Review of a minibinder for a phosphotransferase IIA component

The binder covered a mostly helical surface, with a mix of hydrophobic, polar and charged side chains, on the lichenan-specific phosphotransferase enzyme IIA component. It was 91 residues long and lay against this target with its first two helices. All structures were computed, and each change was judged from its predicted interface rather than by measurement.

Target sequence: MDTIETKAFHLILHGGNARSCSMEAIDCAKRGEFQEAEAKLQEALNELQEAHRLQTELIQKEAAGEKTEVTLLMVHAQDHLMNAITVKELASEFVELYRKMSVDE

Starting binder: SPIEVLNRLELFLRRQLRQIIIDAAIIIILTLANGNKDEARDFLKQLKKTVKKHRKVLFSNYSDDDDDDDDDDYDEFAEFLDDLEYLIDNA

This is the structural model for those sequences.
Amino acid sequence: MDTIETKAFHLILHGGNARSCSMEAIDCAKRGEFQEAEAKLQEALNELQEAHRLQTELIQKEAAGEKTEVTLLMVHAQDHLMNAITVKELASEFVELYRKMSVDE
Amino acid sequence: SPIEVLNRLELFLRRQLRQIIIDAAIIIILTLANGNKDEARDFLKQLKKTVKKHRKVLFSNYSDDDDDDDDDDYDEFAEFLDDLEYLIDNA
């Protein structure tokens, strides 16, 4: 049904959106806009949850015995997604760090 | 200084951000090359939306200033996407 290009594209795009939102959250926190930073982190999480749903669909098909072709394109897309997850987690810590620095003043 | 360390880490986290968008564009080209014109058009629409929405973090510099030379990079990439759209429409 879905081509490998379709799955890879959406994984890369969700990862790109999540990573962009994560960097925007850090930018907001640097400006003291913590409510906006948290909204950006939530947006990043929503993108990552969509990507996870796509991965779960692939895993369920494989568990049901469907042959799934593993390509370098899919491996590359997964690398982008895993990095986006890591960046979102780090961005959350950056936001809290800036929050603590602003209160200690 | 803790702020200097944070800024260095932020630049590191940001380093690959444009590459993600470039890789998405490559997939659009591959999709078109495989004869999937309608899918390529749909992917391009989604990519344009992402690029426009996140323009600042994708193309703004973390260099010394708010210098607007970053707009040249965005304009160049937007022109590339328009050229890709023309190619898809005329395939």

The first trial, Ile27Ala, shortened a side chain in the binder's first helix that touched the target's Glu5, Ala8, Phe9, Ile12 and Leu73. Predicted affinity hardly moved, and the starting design was retained. Alanine reached only Phe9, suggesting that the wider contacts of isoleucine added little.

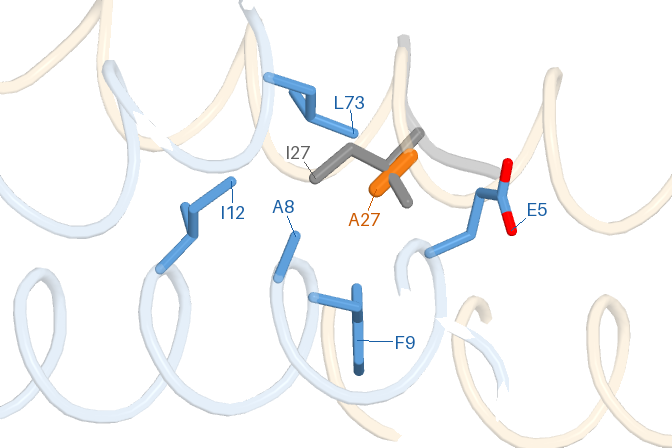
Ile27Ala is shown with the old side chain in gray, the new one in orange, and target Glu5, Ala8, Phe9, Ile12 and Leu73 in blue. The close-ups each come from a single predicted structure, whose polar contacts are dashed; the description keeps to bonds found in a majority of the models.

Leu13Val and Asp23Gln came next, both in the first helix. The leucine lay against target Met23, Leu90 and Phe94, with a backbone hydrogen bond to Arg19, while the aspartate hydrogen-bonded to target His76 and His80. The pair was strongly disfavored by the calculation and was dropped. The binder could not be placed reliably, so no contacts were available to explain the loss.

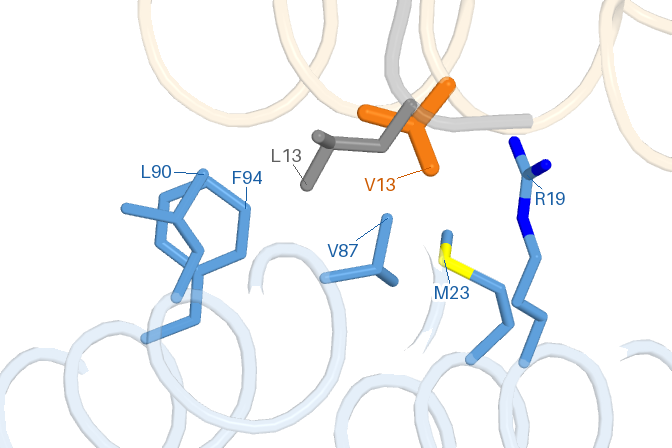
Leu13Val is shown with target Arg19, Met23, Val87, Leu90 and Phe94.

Arg14Tyr replaced a first-helix arginine that rested on target Met23. The result was a poorer predicted binder, so arginine stayed. Tyrosine kept that contact and added a hydrogen bond to target Asp27, but a positive charge may have suited this acidic neighbor better.

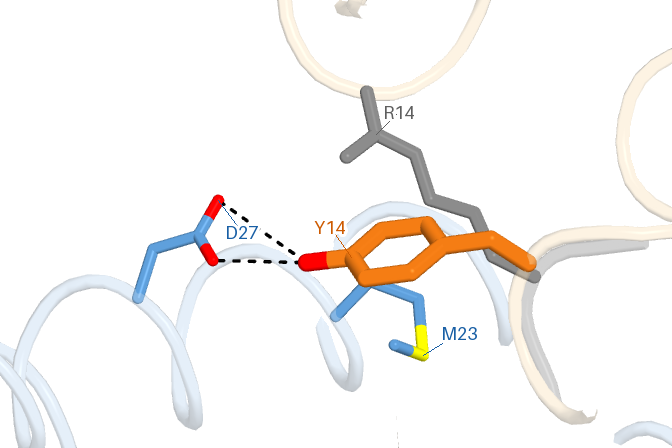
Arg14Tyr is shown with target Met23 and Asp27.

In the second helix, Phe43Leu removed a ring that sat against target Thr6 and Phe9. The modelled interface improved, making this the best design so far. Leucine touched the same two residues, so the gain may have come from an easier fit of the smaller side chain.

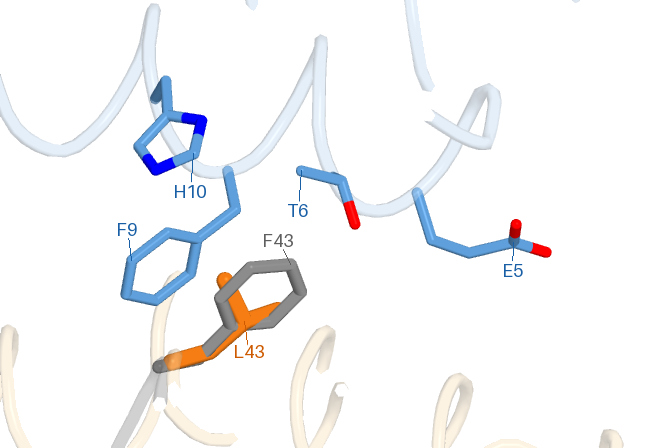
Phe43Leu is shown with target Glu5, Thr6, Phe9 and His10.

Leu58Gln altered a second-helix residue that only grazed target Ser20. Predicted affinity was essentially unchanged, and the change was not kept. Glutamine hydrogen-bonded to Ser20, while binder Thr50 lost its packing against target Asn17, perhaps an even trade.

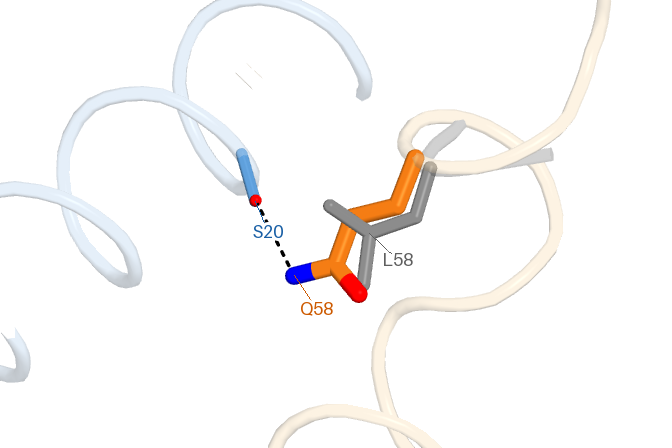
Leu58Gln is shown with target Ser20.

Glu10Arg reversed a charge in the first helix. The glutamate touched target Ile26, Phe94 and Tyr98, hydrogen-bonded to that tyrosine and formed a salt bridge with target Lys30. Predicted affinity fell, and glutamate was retained. Arginine still met Ile26 and Phe94 but lost both polar links and put a positive charge beside Lys30, which probably explained the decline.

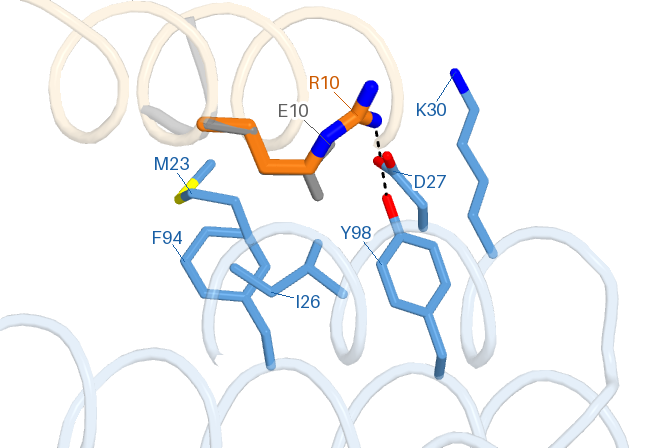
Glu10Arg is shown with target Ile26, Lys30, Phe94 and Tyr98.

Leu17Val and Leu43Ser shortened a leucine in each helix, one touching target Arg19 and the other target Thr6 and Phe9. The modelled interface deteriorated, and neither was kept. Valine still met Arg19, whereas serine met only Phe9. Reduced hydrophobic bulk may have outweighed new contacts elsewhere, including a hydrogen bond from binder Tyr62 to target Asp27.

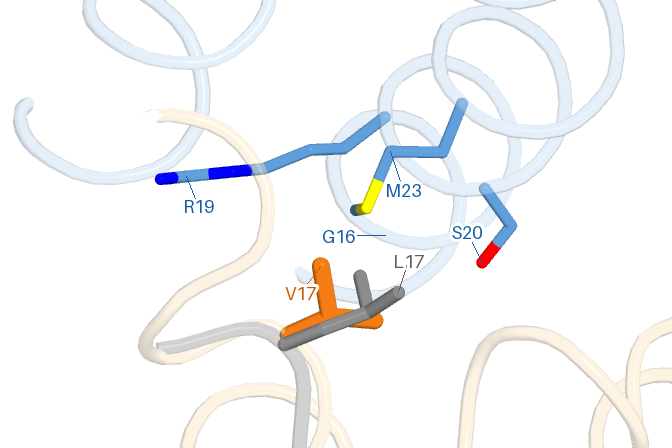
Leu17Val is shown with target Gly16, Arg19, Ser20 and Met23.

Thr50Ser and Leu58Ile both lay in the second helix. The threonine touched target Leu13 and hydrogen-bonded to target Asn17, and the leucine skimmed target Ser20. The calculation favored the pair, which joined Leu43 in the best design so far. Serine kept the hydrogen bond with less packing, and isoleucine remained peripheral. Elsewhere, binder Leu6 reached target Leu97, binder Gln16 met target Arg19, and binder Lys56 no longer sat near target Arg31. These shifts may have helped, but neither change could be credited alone.

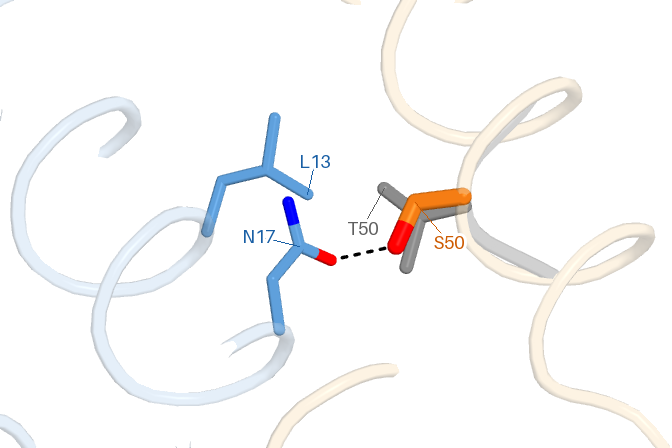
Thr50Ser is shown with target Leu13 and Asn17.

Leu13Asp was tried with Asn34Lys. The leucine now sat among target Met23, Val87, Leu90 and Phe94, and the asparagine, farther along the first helix, hydrogen-bonded to target Glu5. Predicted affinity fell, and both were discarded. Lysine formed a salt bridge with Glu5, but aspartate made no lasting contact, and the backbone bond to target Arg19 passed to binder Leu11. A charge was probably ill suited to that hydrophobic patch.

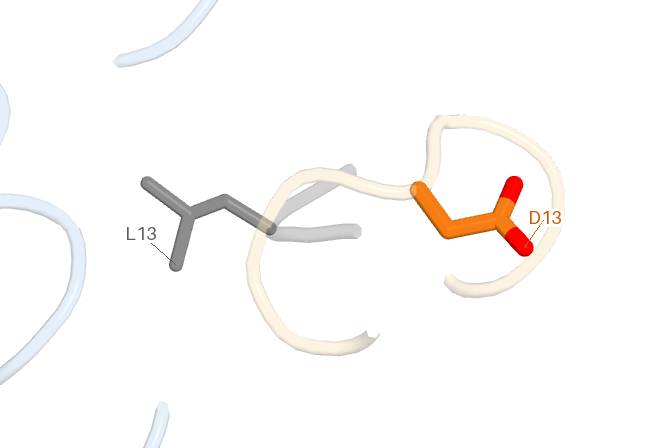
Leu13Asp is shown with the old binder laid onto the new pose and no target residue near enough to draw.

Leu6Val and Leu43Val trimmed a first-helix leucine against target Phe94, Leu97 and Tyr98 and a second-helix one against target Phe9. Together they were expected to hurt binding and were left out. Val43 still touched Phe9, but Val6 missed Leu97, and binder Leu13 lost target Leu90 and Phe94, suggesting looser hydrophobic packing.

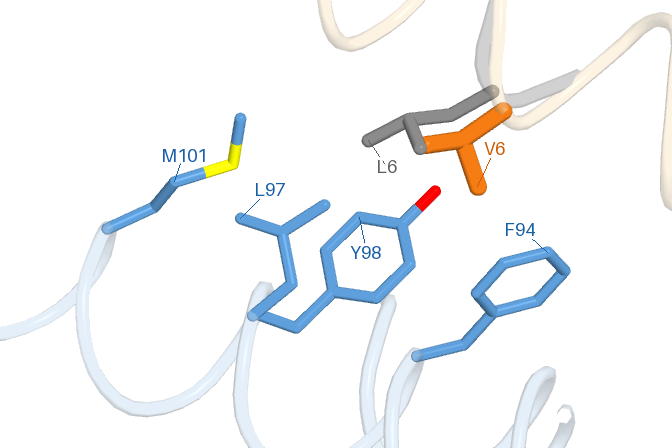
Leu6Val is shown with target Phe94, Leu97, Tyr98 and Met101.

Leu13Tyr and Thr31Lys changed the leucine in the target's Met23, Val87, Leu90 and Phe94 patch and a first-helix threonine that brushed target Glu5. The modelled interface deteriorated sharply, and the pair was dropped. Lysine hydrogen-bonded to target Thr3 and Thr6, but binder positions 9, 10 and 13 all lost Phe94. Tyrosine may have been too bulky to let the helix settle.

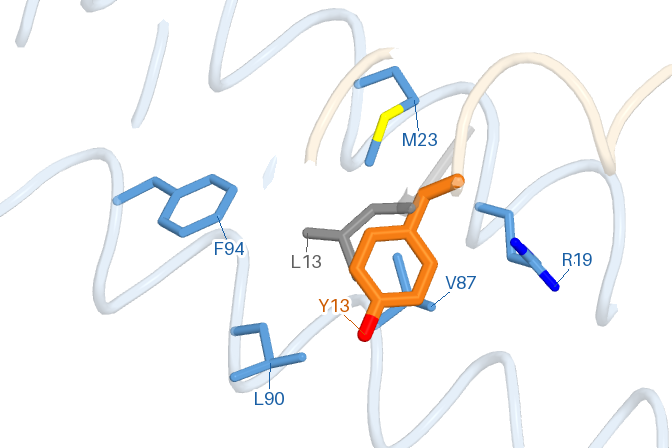
Leu13Tyr is shown with target Arg19, Met23, Val87, Leu90 and Phe94.

Leu43Trp and Ile58Pro replaced the leucine on target Phe9 and the isoleucine just within reach of target Ser20. This was a much poorer predicted binder and was set aside. No dependable bound arrangement emerged, so crowding by tryptophan and helix disruption by proline remained conjectures.

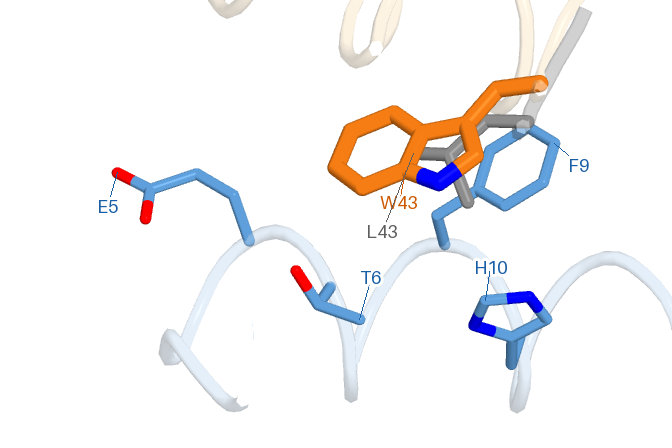
Leu43Trp is shown with target Glu5, Thr6, Phe9 and His10.

Glu10Ile and Leu17His changed the glutamate linked to target Lys30 and Tyr98 and the leucine lying on target Arg19 and Ser20. Predicted affinity fell steeply, and neither was carried forward. Isoleucine kept target Ile26 and Phe94 but lost both polar links. Histidine gained a hydrogen bond to Ser20, apparently too little compensation.

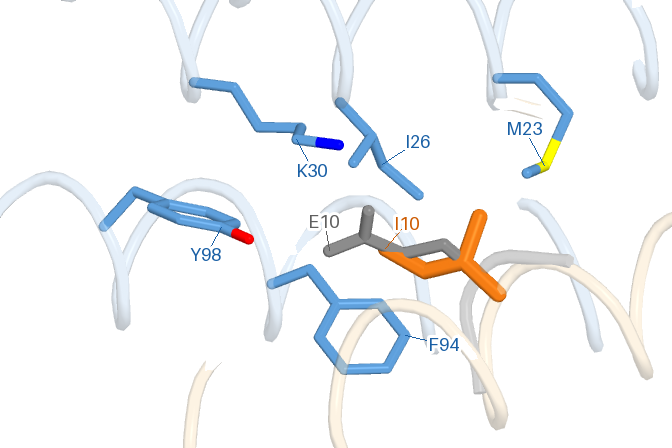
Glu10Ile is shown with target Ile26, Lys30, Phe94 and Tyr98.

Leu17Gly, made alone, removed the side chain that covered target Arg19 and Ser20. The calculation strongly disfavored it, and leucine stayed. Glycine scarcely reached Arg19, and binder Asn7 lost its hydrogen bond to target Lys30. Lost packing and a more flexible helix were both plausible causes.

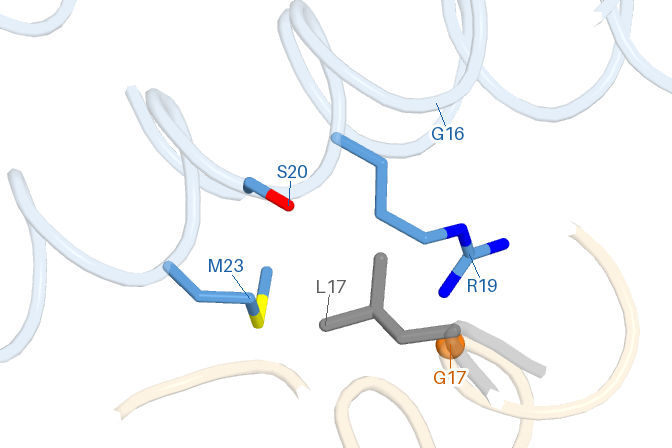
Leu17Gly is shown with target Gly16, Arg19, Ser20 and Met23.

Leu13Ile and Asn36Arg changed the leucine among target Met23, Val87, Leu90 and Phe94 and a loop asparagine that grazed target Thr3. They were expected to hurt binding greatly and were not kept. Arginine formed a salt bridge with target Glu5, which lost its bond to binder Asn34. Isoleucine kept the backbone bond to target Arg19 but packed only against Val87, suggesting that shape mattered here as well as hydrophobicity.

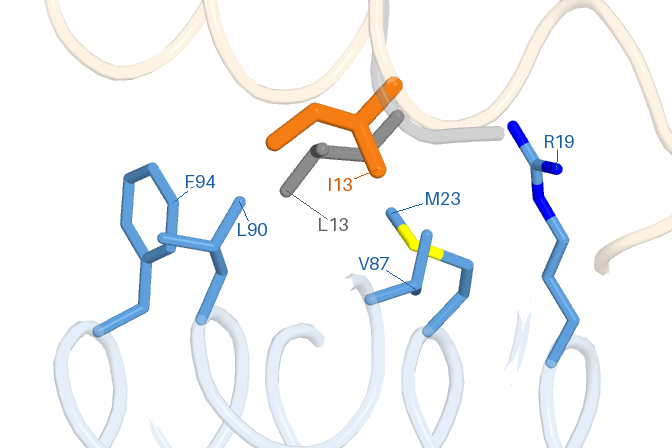
Leu13Ile is shown with target Arg19, Met23, Val87, Leu90 and Phe94.

Gln16Pro and Val57Ala altered a first-helix glutamine against target Arg19 and a second-helix valine against target Ser20, Met23 and Glu24. Predicted affinity rose, and both were kept. Proline still touched Arg19, and alanine retained Ser20 and Glu24. Binder Leu17 gained target Gly16 and binder His54 gained target Asn17, although binder Lys53 lost its salt bridge with target Glu43. The helices may have settled differently, but the contacts did not clearly explain the gain.

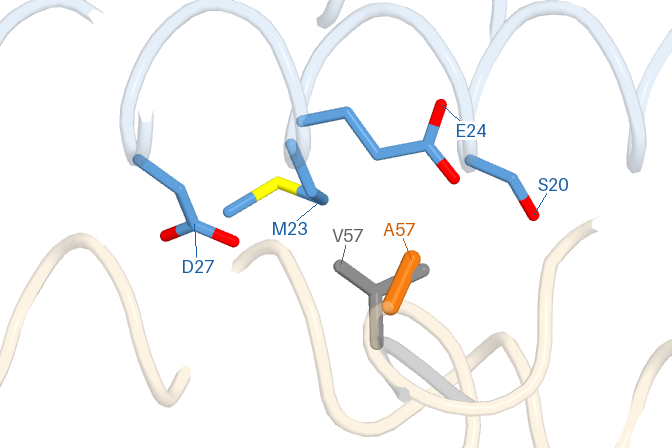
Val57Ala is shown with target Ser20, Met23, Glu24 and Asp27.

The best design overall carried Gln16Pro, Phe43Leu, Thr50Ser, Val57Ala and Leu58Ile. It was a far better predicted binder than the start, with a confidently modelled interface.

Final binder: SPIEVLNRLELFLRRPLRQIIIDAAIIIILTLANGNKDEARDLLKQLKKSVKKHRKAIFSNYSDDDDDDDDDDYDEFAEFLDDLEYLIDNA

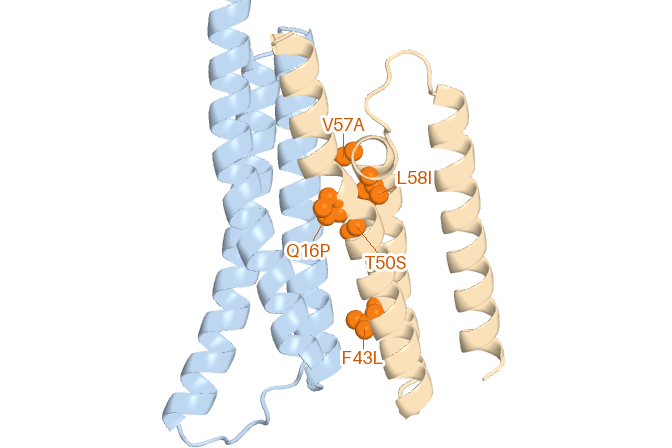
The final complex is shown with the target in pale blue, the binder in pale orange and the changed side chains as orange spheres.

The predictions favored a binder anchored by its first helix. Position 10 suited a glutamate reaching target Lys30 and Tyr98, position 14 an arginine near target Asp27, and position 17 a leucine over target Arg19 and Ser20. Leucines at binder positions 6 and 13 appeared to suit the hydrophobic patch around target Phe94, though their replacements always came with another change. Binder Asp23 hydrogen-bonded to target His76 and His80 but was never tested alone.

On the second helix, the calculation preferred leucine to phenylalanine at position 43, against target Phe9, and favored the small Ser50 and Ala57 within paired changes. It disfavored arginine at binder position 10, tyrosine at 14, glycine at 17 and every design that replaced Leu13. New hydrogen bonds or salt bridges around target Thr3, Glu5 and Thr6 did not rescue predicted affinity when packing at the Phe94 patch was lost.